Designing a nanobody against the protease Prp

How does a protein grip a surface where acidic side chains sit beside hydrophobic ones? Carboxylates give up water reluctantly unless offered hydrogen bonds or a countercharge, while leucines need a close-fitting nonpolar partner. The ribosomal processing cysteine protease Prp from Erysipelothrix sp. poses this problem where an acidic helical face meets a strand. Every structure and outcome here is a prediction, with no binding measurement behind it.

The target sequence: MVKVEVNQNKNRIVSIHISGHAYSADPGFDLVCAAVSSIGVGTLNALDELAHDDYDLVLIESDDPVIEIKEKNSNSVGNIVLETMLIQLKTLQESHPEHITIHTRR

The starting nanobody: QVQLVESGGGLVQPGGSLRLSCVDSRSFVSLYTRNWYRQAPGKERELVAALRRSGSTNYADSVKGRFTISRDNAKNTVYLQMRDLKPEDTAVYYCNLERLSPVVEDPWGQGTQVTVSS

Modelled complex:
């Protein structure tokens, strides 16, 4: 099960944490993990290039992979990139609800 | 702003070895193609070695078998291990990375001098 934890402050996304996208023997889950990895790594690259100074970015490429993004400062470009990321993850969840959960706090 | 800092250069005898380091101020050394270039006096800057995100490598013909590019993601560092150095390897060595966006400039280090002389 891929787990997406979203923290919001006054309807702004301030952090996203993704875990559980490790590949397995289940081909349906492996497809979801590949899609989540593509969305997450692509977003890391976009923030790194377009809004670098305003985000803390984490990529852990182990048996327990993690993608984490935390806002340091308000940045309108970065906000749009994060909103786009969440829309893509929710689009994926709509097609594969048994493999990905998205939890939004505050 | 991105800062790449090269180190490990110096004076070495022919046949000697040096290891160059390129420290990236970011934690994502694995996300981009990483390159070493060199520029000898009176010559144009030339690609020496490339390390792609996939781990595949490419080398200039003049350094194949003698130079090895690698990375340590935990230390956010790219290395160029140089063995069997020759006087023609004398140059300022630069590291860079290749951005994915066509409108964002690739960052470069300030360079480290390698001098091979007897």
């Amino acid at each position: 099960m891929v787990k997406v934890e979203v923290n919001q402050n006054k309807n702004r996304i301030v952090s996203i944490h993704i875990s559980g996208h490790a590949y397995s023997a289940d081909p349906g889950f492996d497809l979801v993990c590949a899609a989540v990895s593509s969305i997450g790594v692509g977003t890391l690259n976009a923030l790194d290039e377009l809004a670098h100074d305003d985000y803390d970015l984490v990529l852990i490429e182990s048996d327990d992979p993690v993608i984490e993004i935390k806002e340091k400062n308000s940045n309108s470009v970065g906000n749009i990139v994060l909103e786009t990321m969440l829309i893509q993850l929710k689009t994926l969840q709509e097609s594969h609800p048994e493999h990905i959960t998205i939890h939004t706090r505050r | 702003q991105v800062q790449l800092v090269e180190s490990g250069g110096g004076l070495v005898q022919p046949g000697g070895s040096l290891r160059l380091s390129c420290v990236d101020s970011r934690s994502f050394v694995s996300l981009y193609t990483r390159n070493w270039y060199r520029q000898a006096p009176g010559k144009e800057r030339e690609l020496v070695a490339a390390l792609r995100r996939s781990g595949s490598t490419n080398y200039a013909d003049s350094v194949k078998g003698r130079f090895t590019i690698s990375r340590d993601n935990a230390k956010n560092t790219v290395y160029l291990q140089m063995r069997d150095l020759k006087p023609e390897d004398t140059a300022v060595y630069y590291c860079n990375l290749e951005r994915l966006s066509p409108v964002v400039e690739d960052p470069w280090g300030q360079g480290t001098q390698v001098t091979v002389s007897s």

Residues are numbered sequentially along each chain, not by an antibody scheme. Each mutant is made from, and compared with, the best design so far, called the reference.

What do L100N and S101K do in the binder's CDR3 loop? Leu100 lies against target Asn45, and both old residues form backbone hydrogen bonds to target Glu49. The mutant ranks worse. It has no reliable pose, but losing leucine's nonpolar bulk or crowding the loop with lysine could disturb those bonds.

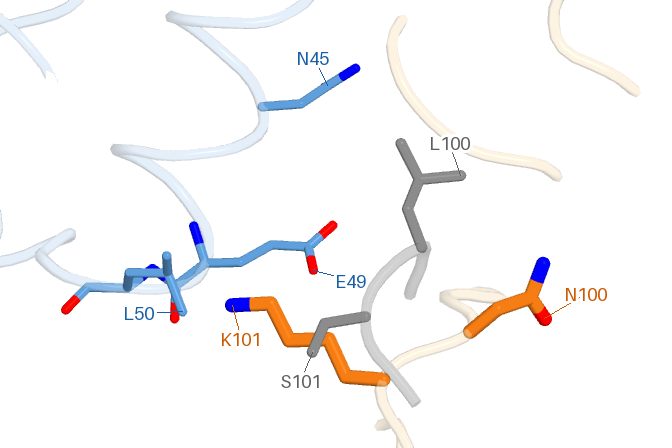
L100N and S101K are overlaid on the reference pose near target Asn45 and Glu49, with old side chains gray, new ones orange and target residues blue. Throughout, dashed lines are the polar contacts of just the one model drawn; some don't hold up in repeat predictions, and the text doesn't count them.

How does Y32P with R99I fare? In CDR1, Tyr32 touches and hydrogen-bonds to target Asp48 and Glu49, while Arg99 in CDR3 forms a salt bridge with the former and rests against the latter. The predicted effect is negative. Neither new side chain can donate a hydrogen bond, which probably leaves the acids poorly partnered.

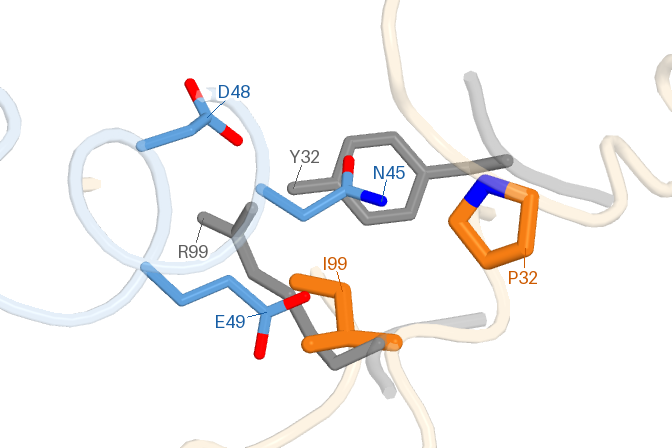
Y32P and R99I are overlaid on the reference pose beside target Asp48 and Glu49.

What follows from L31S and R53H? Binder Leu31 contacts target Asn45 and Leu59, and Arg53 in CDR2 forms a salt bridge with target Glu61. The calculation disfavors the pair. Serine offers little hydrophobic surface and histidine is short and mostly neutral, so either could be responsible.

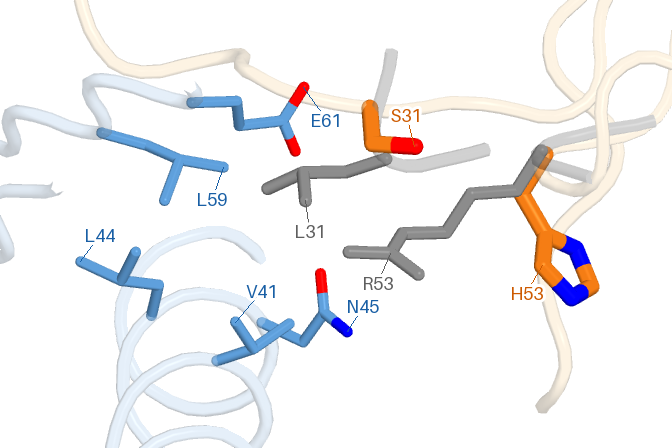
L31S and R53H are placed on the reference pose near target Asn45, Leu59 and Glu61.

Do R26M and F28N help or hurt? In CDR1, Arg26 forms a salt bridge with target Asp48 and both touches and hydrogen-bonds to target His52, while Phe28 rests on target Leu57. The substitutions are expected to hurt. No dependable pose emerges, though polar asparagine seems a poor partner for leucine.

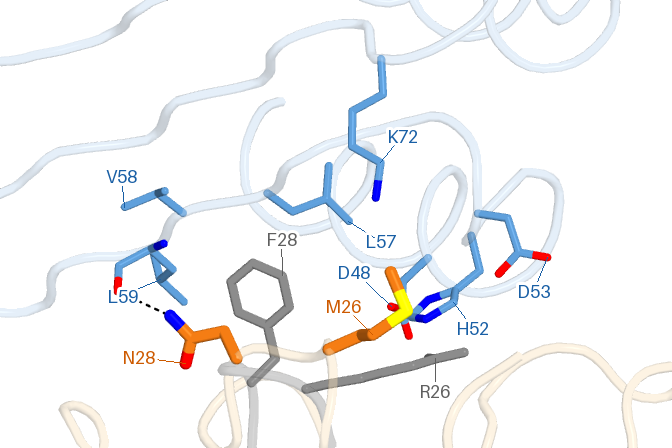
R26M and F28N appear with target Asp48, His52 and Leu57.

What about F28R with R99N? These replace the binder's ring on target Leu57 and its arginine at target Asp48 and Glu49. They are predicted to destabilize the complex. Plausibly, charge is removed from an acidic area that suits it and added to a hydrophobic one that suits it less.

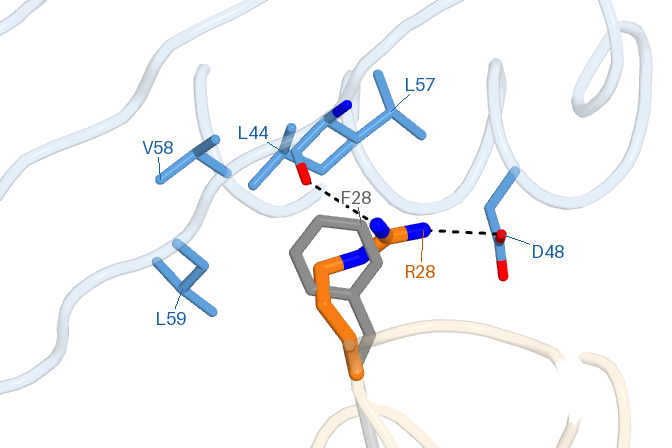
F28R is shown among target Leu44, Asp48, Leu57 and Leu59.

And if F28R comes with R26N? The binder residues replaced now are those meeting target Leu57, Asp48 and His52. The ranking is about level with the reference, which stays. No trustworthy contacts explain this, but neither Arg26 nor Phe28 appears indispensable to the binder.

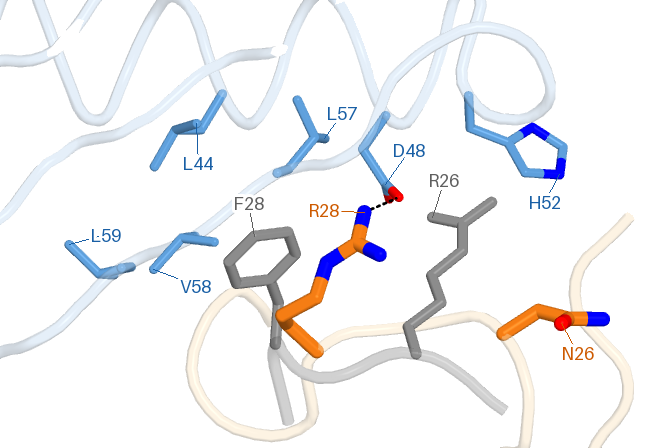
F28R and R26N are drawn near target Asp48, His52 and Leu57.

How do F28I and S101P compare with the reference? Binder Phe28 covers target Leu57, and binder Ser101 bonds through its backbone to target Glu49. This mutant ranks worse. Proline restricts the backbone and has no amide hydrogen, so it may break that bond, although the two substitutions are not tested separately.

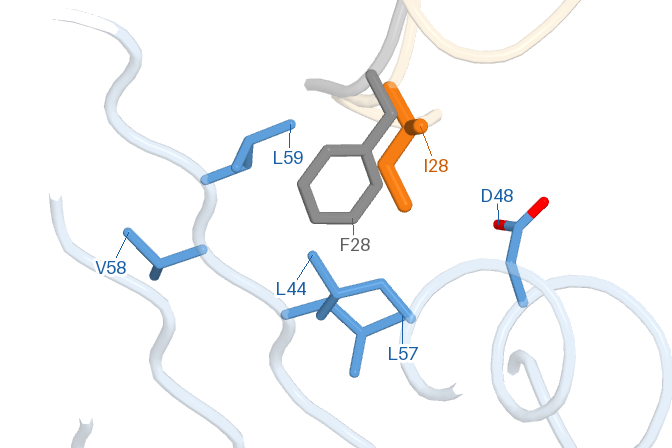
F28I is laid onto the reference pose beside target Leu57, Val58 and Leu59.

What comes of R26D and L100F? Binder Arg26 pairs with target Asp48, while binder Leu100 meets target Asn45 and Glu49. The combination is disfavored by the calculation. The new aspartate probably repels its acidic neighbor on the target, and the phenyl ring may fit poorly where leucine sat.

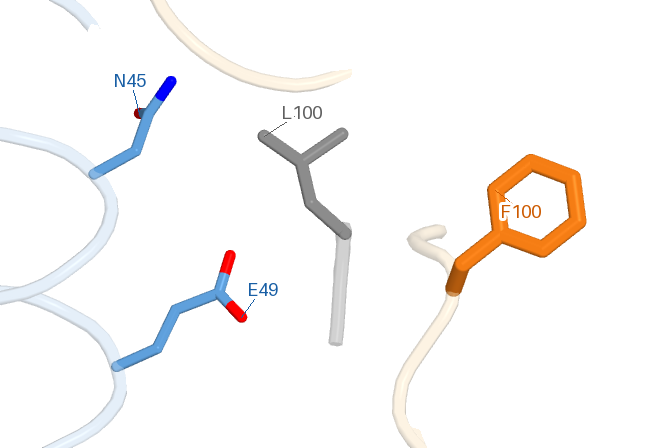
L100F is superimposed on the reference pose next to target Asn45 and Glu49.

What is the effect of the conservative pair F28Y and L31I? The old binder residues touch target Leu57, Leu59 and Asn45 between them. The predicted effect is negative. With the pose unresolved, one can only suspect that the extra hydroxyl or the shifted branch point disturbs a close fit.

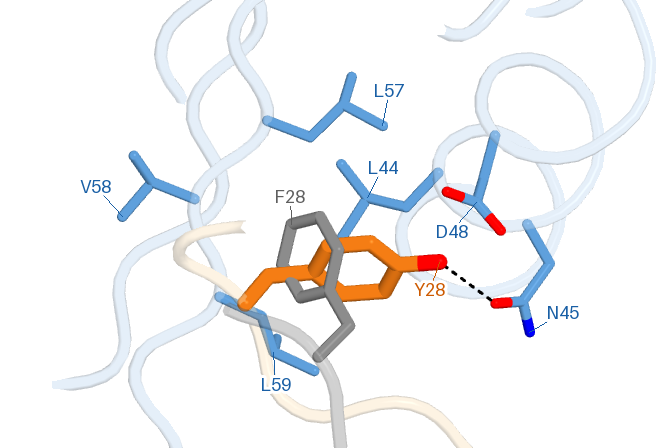
F28Y is shown near target Leu44, Leu57 and Leu59.

What happens with R26K and R99K? Both binder arginines form salt bridges with target Asp48. The predicted effect is roughly neutral, and the reference is unchanged. The pose is uncertain, but lysine keeps the positive charge and may be an adequate stand-in.

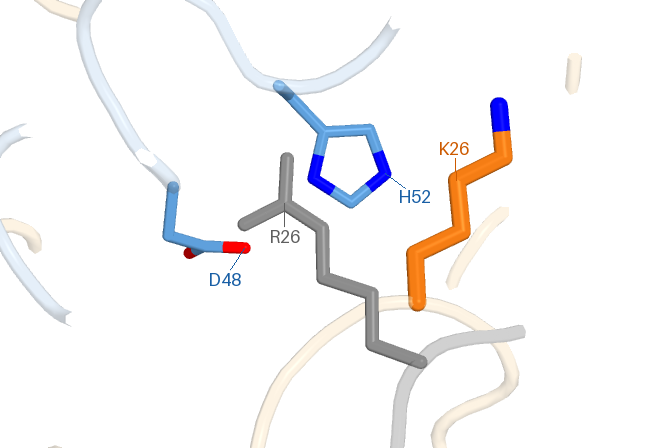
R26K appears beside target Asp48 and His52.

Where does S27R with Y32F rank? Binder Ser27 only grazes target Leu57, whereas binder Tyr32 hydrogen-bonds to target Asp48 and Glu49. It ranks worse. Phenylalanine keeps the ring but lacks the hydroxyl, suggesting that those bonds matter, though the bulky new arginine could also be to blame.

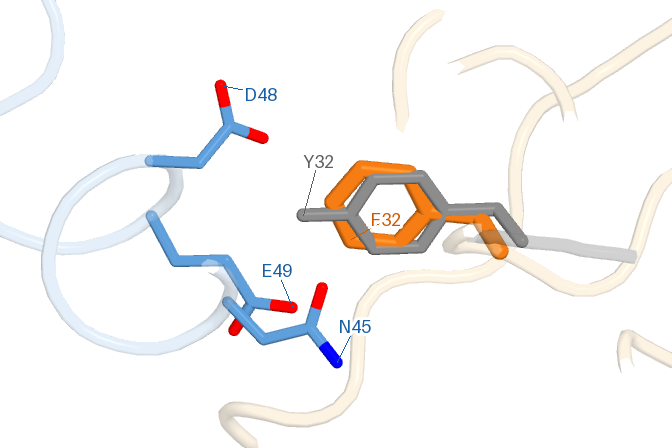
Y32F is drawn with target Asn45, Asp48 and Glu49.

What if R26N is paired with F28I? Again the binder gives up its arginine at target Asp48 and His52 and its ring on target Leu57. The calculation favors this mutant, which becomes the reference. Asn26 makes a backbone hydrogen bond to target His52, and Ile28 spreads across target Leu57, Val58 and Leu59. Binder Leu31 moves from target Leu59 to Leu44, and binder Arg53 gains contact with target Val41. Since R26N with F28R only draws level, isoleucine seems to suit this hydrophobic strand better than arginine, and the earlier F28I mutant may have suffered from its proline.

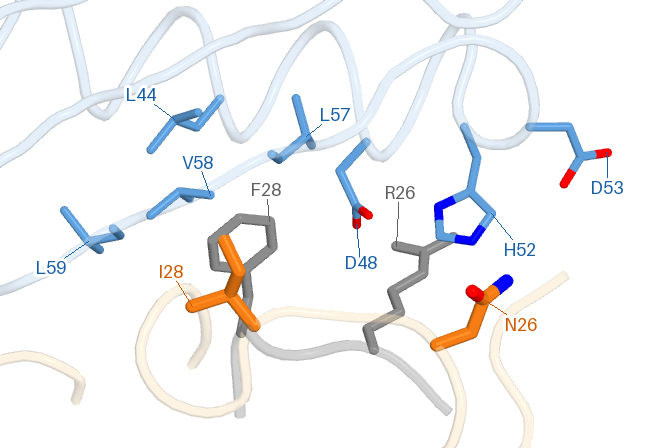
R26N and F28I are shown with target His52, Leu57, Val58 and Leu59.

How does this reference respond to S27D and Y32S? Binder Ser27 now brushes target Asp48, and binder Tyr32 still engages target Asp48 and Glu49. The pair is predicted to destabilize the complex greatly. Serine is probably too short to replace tyrosine, while aspartate brings negative charge toward an acidic patch.

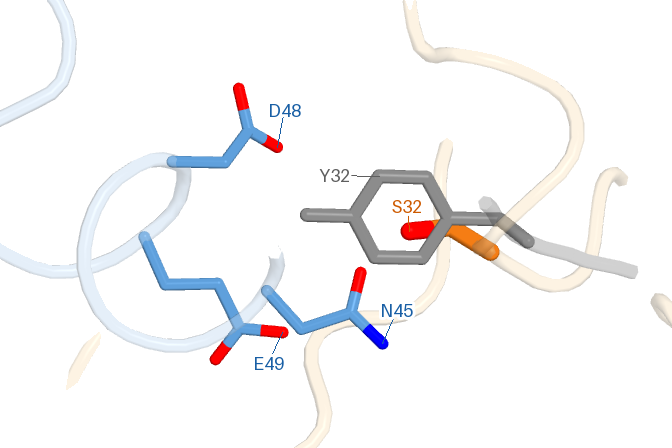
Y32S appears near target Asn45, Asp48 and Glu49.

What do R52L in CDR2 and V103S in CDR3 do? Neither old residue keeps a consistent contact with the target. The predicted effect is positive, and both substitutions are carried forward. Binder Leu52 still has no steady partner, and Ser103 just reaches target Leu50. Binder Val104 now lies against target Glu49, while Arg53 loses its contact with target Val41. CDR3 may settle differently, but these contacts do not clearly explain the gain.

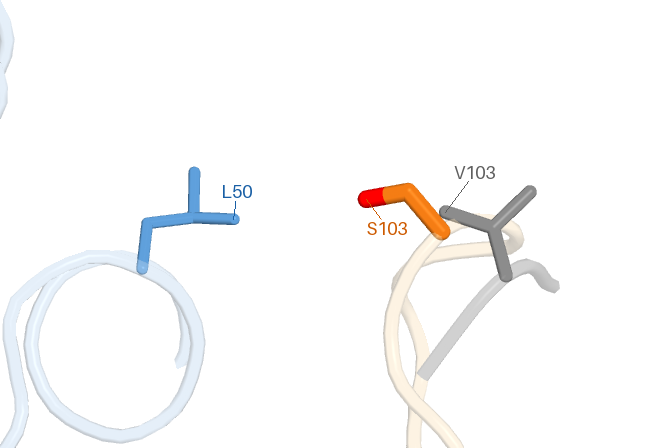
V103S is shown beside target Leu50.

Do N26L and R99I help or hurt? Binder Asn26 by now only skims target Asp48 and His52, while binder Arg99 retains its salt bridge to target Asp48 and its contact with Glu49. They are expected to hurt badly. A likely reason is that two hydrocarbon side chains offer nothing to the nearby carboxylates.

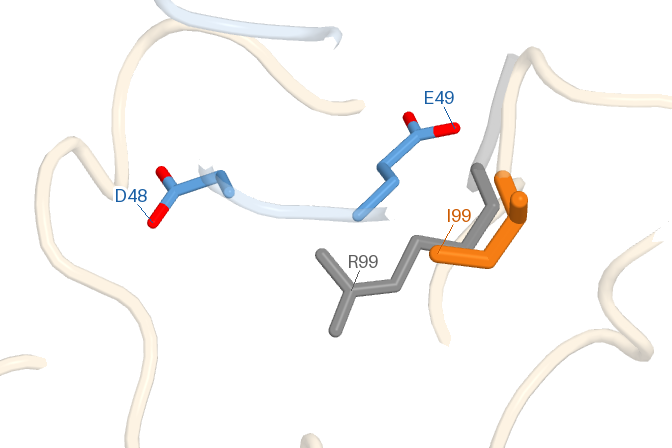
R99I is drawn with target Asp48 and Glu49.

What about two tyrosines, N26Y and V104Y? Binder Asn26 has only those light contacts, and binder Val104 rests on target Glu49. The mutant ranks better and becomes the reference. Tyr26 lies against target His52, while Tyr104 only grazes target Glu49 and Leu50. Binder Arg99 loses its salt bridge to target Asp48, so that particular bond seems dispensable. Contact between the tyrosine and histidine rings may account for the gain, but neither substitution is tested alone.

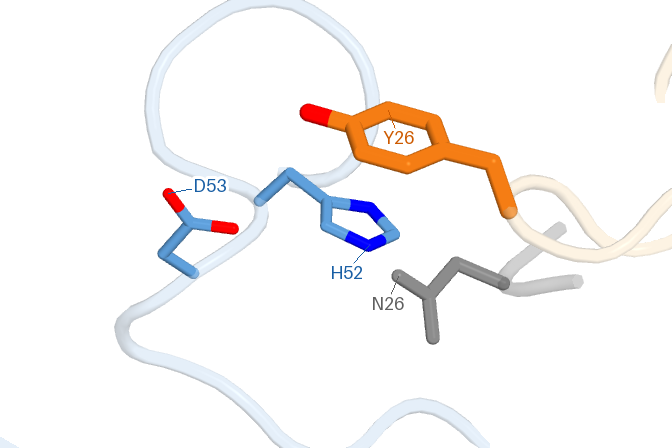
N26Y appears with target His52 and Asp53.

What results from L31P and S101T? Binder Leu31 sits against target Leu44 and Asn45, and binder Ser101 keeps its backbone bond to target Glu49. The calculation strongly disfavors them. No reliable pose is available, but proline could distort CDR1 and give up hydrophobic contact, while threonine's branch could crowd CDR3.

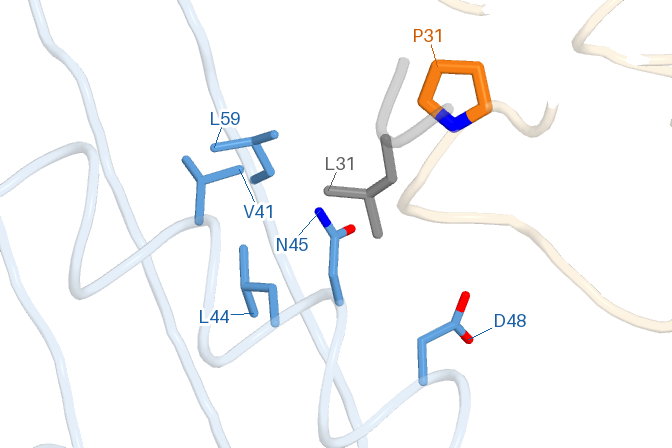
L31P is shown among target Val41, Leu44, Asn45 and Leu59.

How do S27N and Y32A fare? Binder Ser27 now hydrogen-bonds to target Asp48, and binder Tyr32 to target Asp48 and Glu49. The mutant ranks far worse. Alanine removes both ring and hydroxyl, probably stranding the acids, and asparagine may not reproduce the serine's bond.

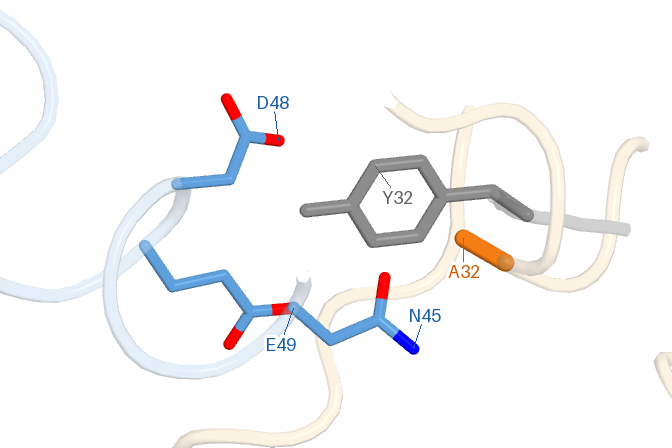
Y32A is drawn beside target Asn45, Asp48 and Glu49.

The best design overall carries R26Y, F28I, R52L, V103S and V104Y relative to the start. It ranks far better than the starting nanobody, and its interface is predicted with moderate confidence.

The final sequence: QVQLVESGGGLVQPGGSLRLSCVDSYSIVSLYTRNWYRQAPGKERELVAALLRSGSTNYADSVKGRFTISRDNAKNTVYLQMRDLKPEDTAVYYCNLERLSPSYEDPWGQGTQVTVSS

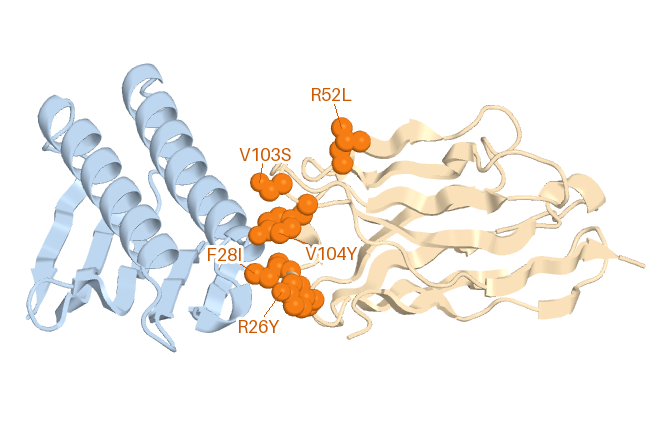
The final complex has the target in pale blue and the binder in pale orange, with side chains that differ from the start as orange spheres.

What does this target want from a binder? The predictions favor hydrogen-bond partners around target Asp48 and Glu49, supplied by binder Tyr32, Ser27 and the backbone of Leu100 and Ser101, with a positive side chain close by at position 99. Binder Arg53 and Ser30 partner target Glu61. On the hydrophobic side, they favor aliphatic residues: binder Ile28 on target Leu57, and binder Leu31 on target Leu44 and Asn45. Binder position 26 needs no charge and accepts an aromatic ring against target His52.

The predictions disfavor every mutant that replaces binder Tyr32, Leu31, Leu100 or Ser101, removes the charge at position 99, or puts aspartate at position 26 or 27 near target Asp48. Prolines in the contacting loops also rank poorly. Because all substitutions come in pairs, these preferences are inferences about single positions.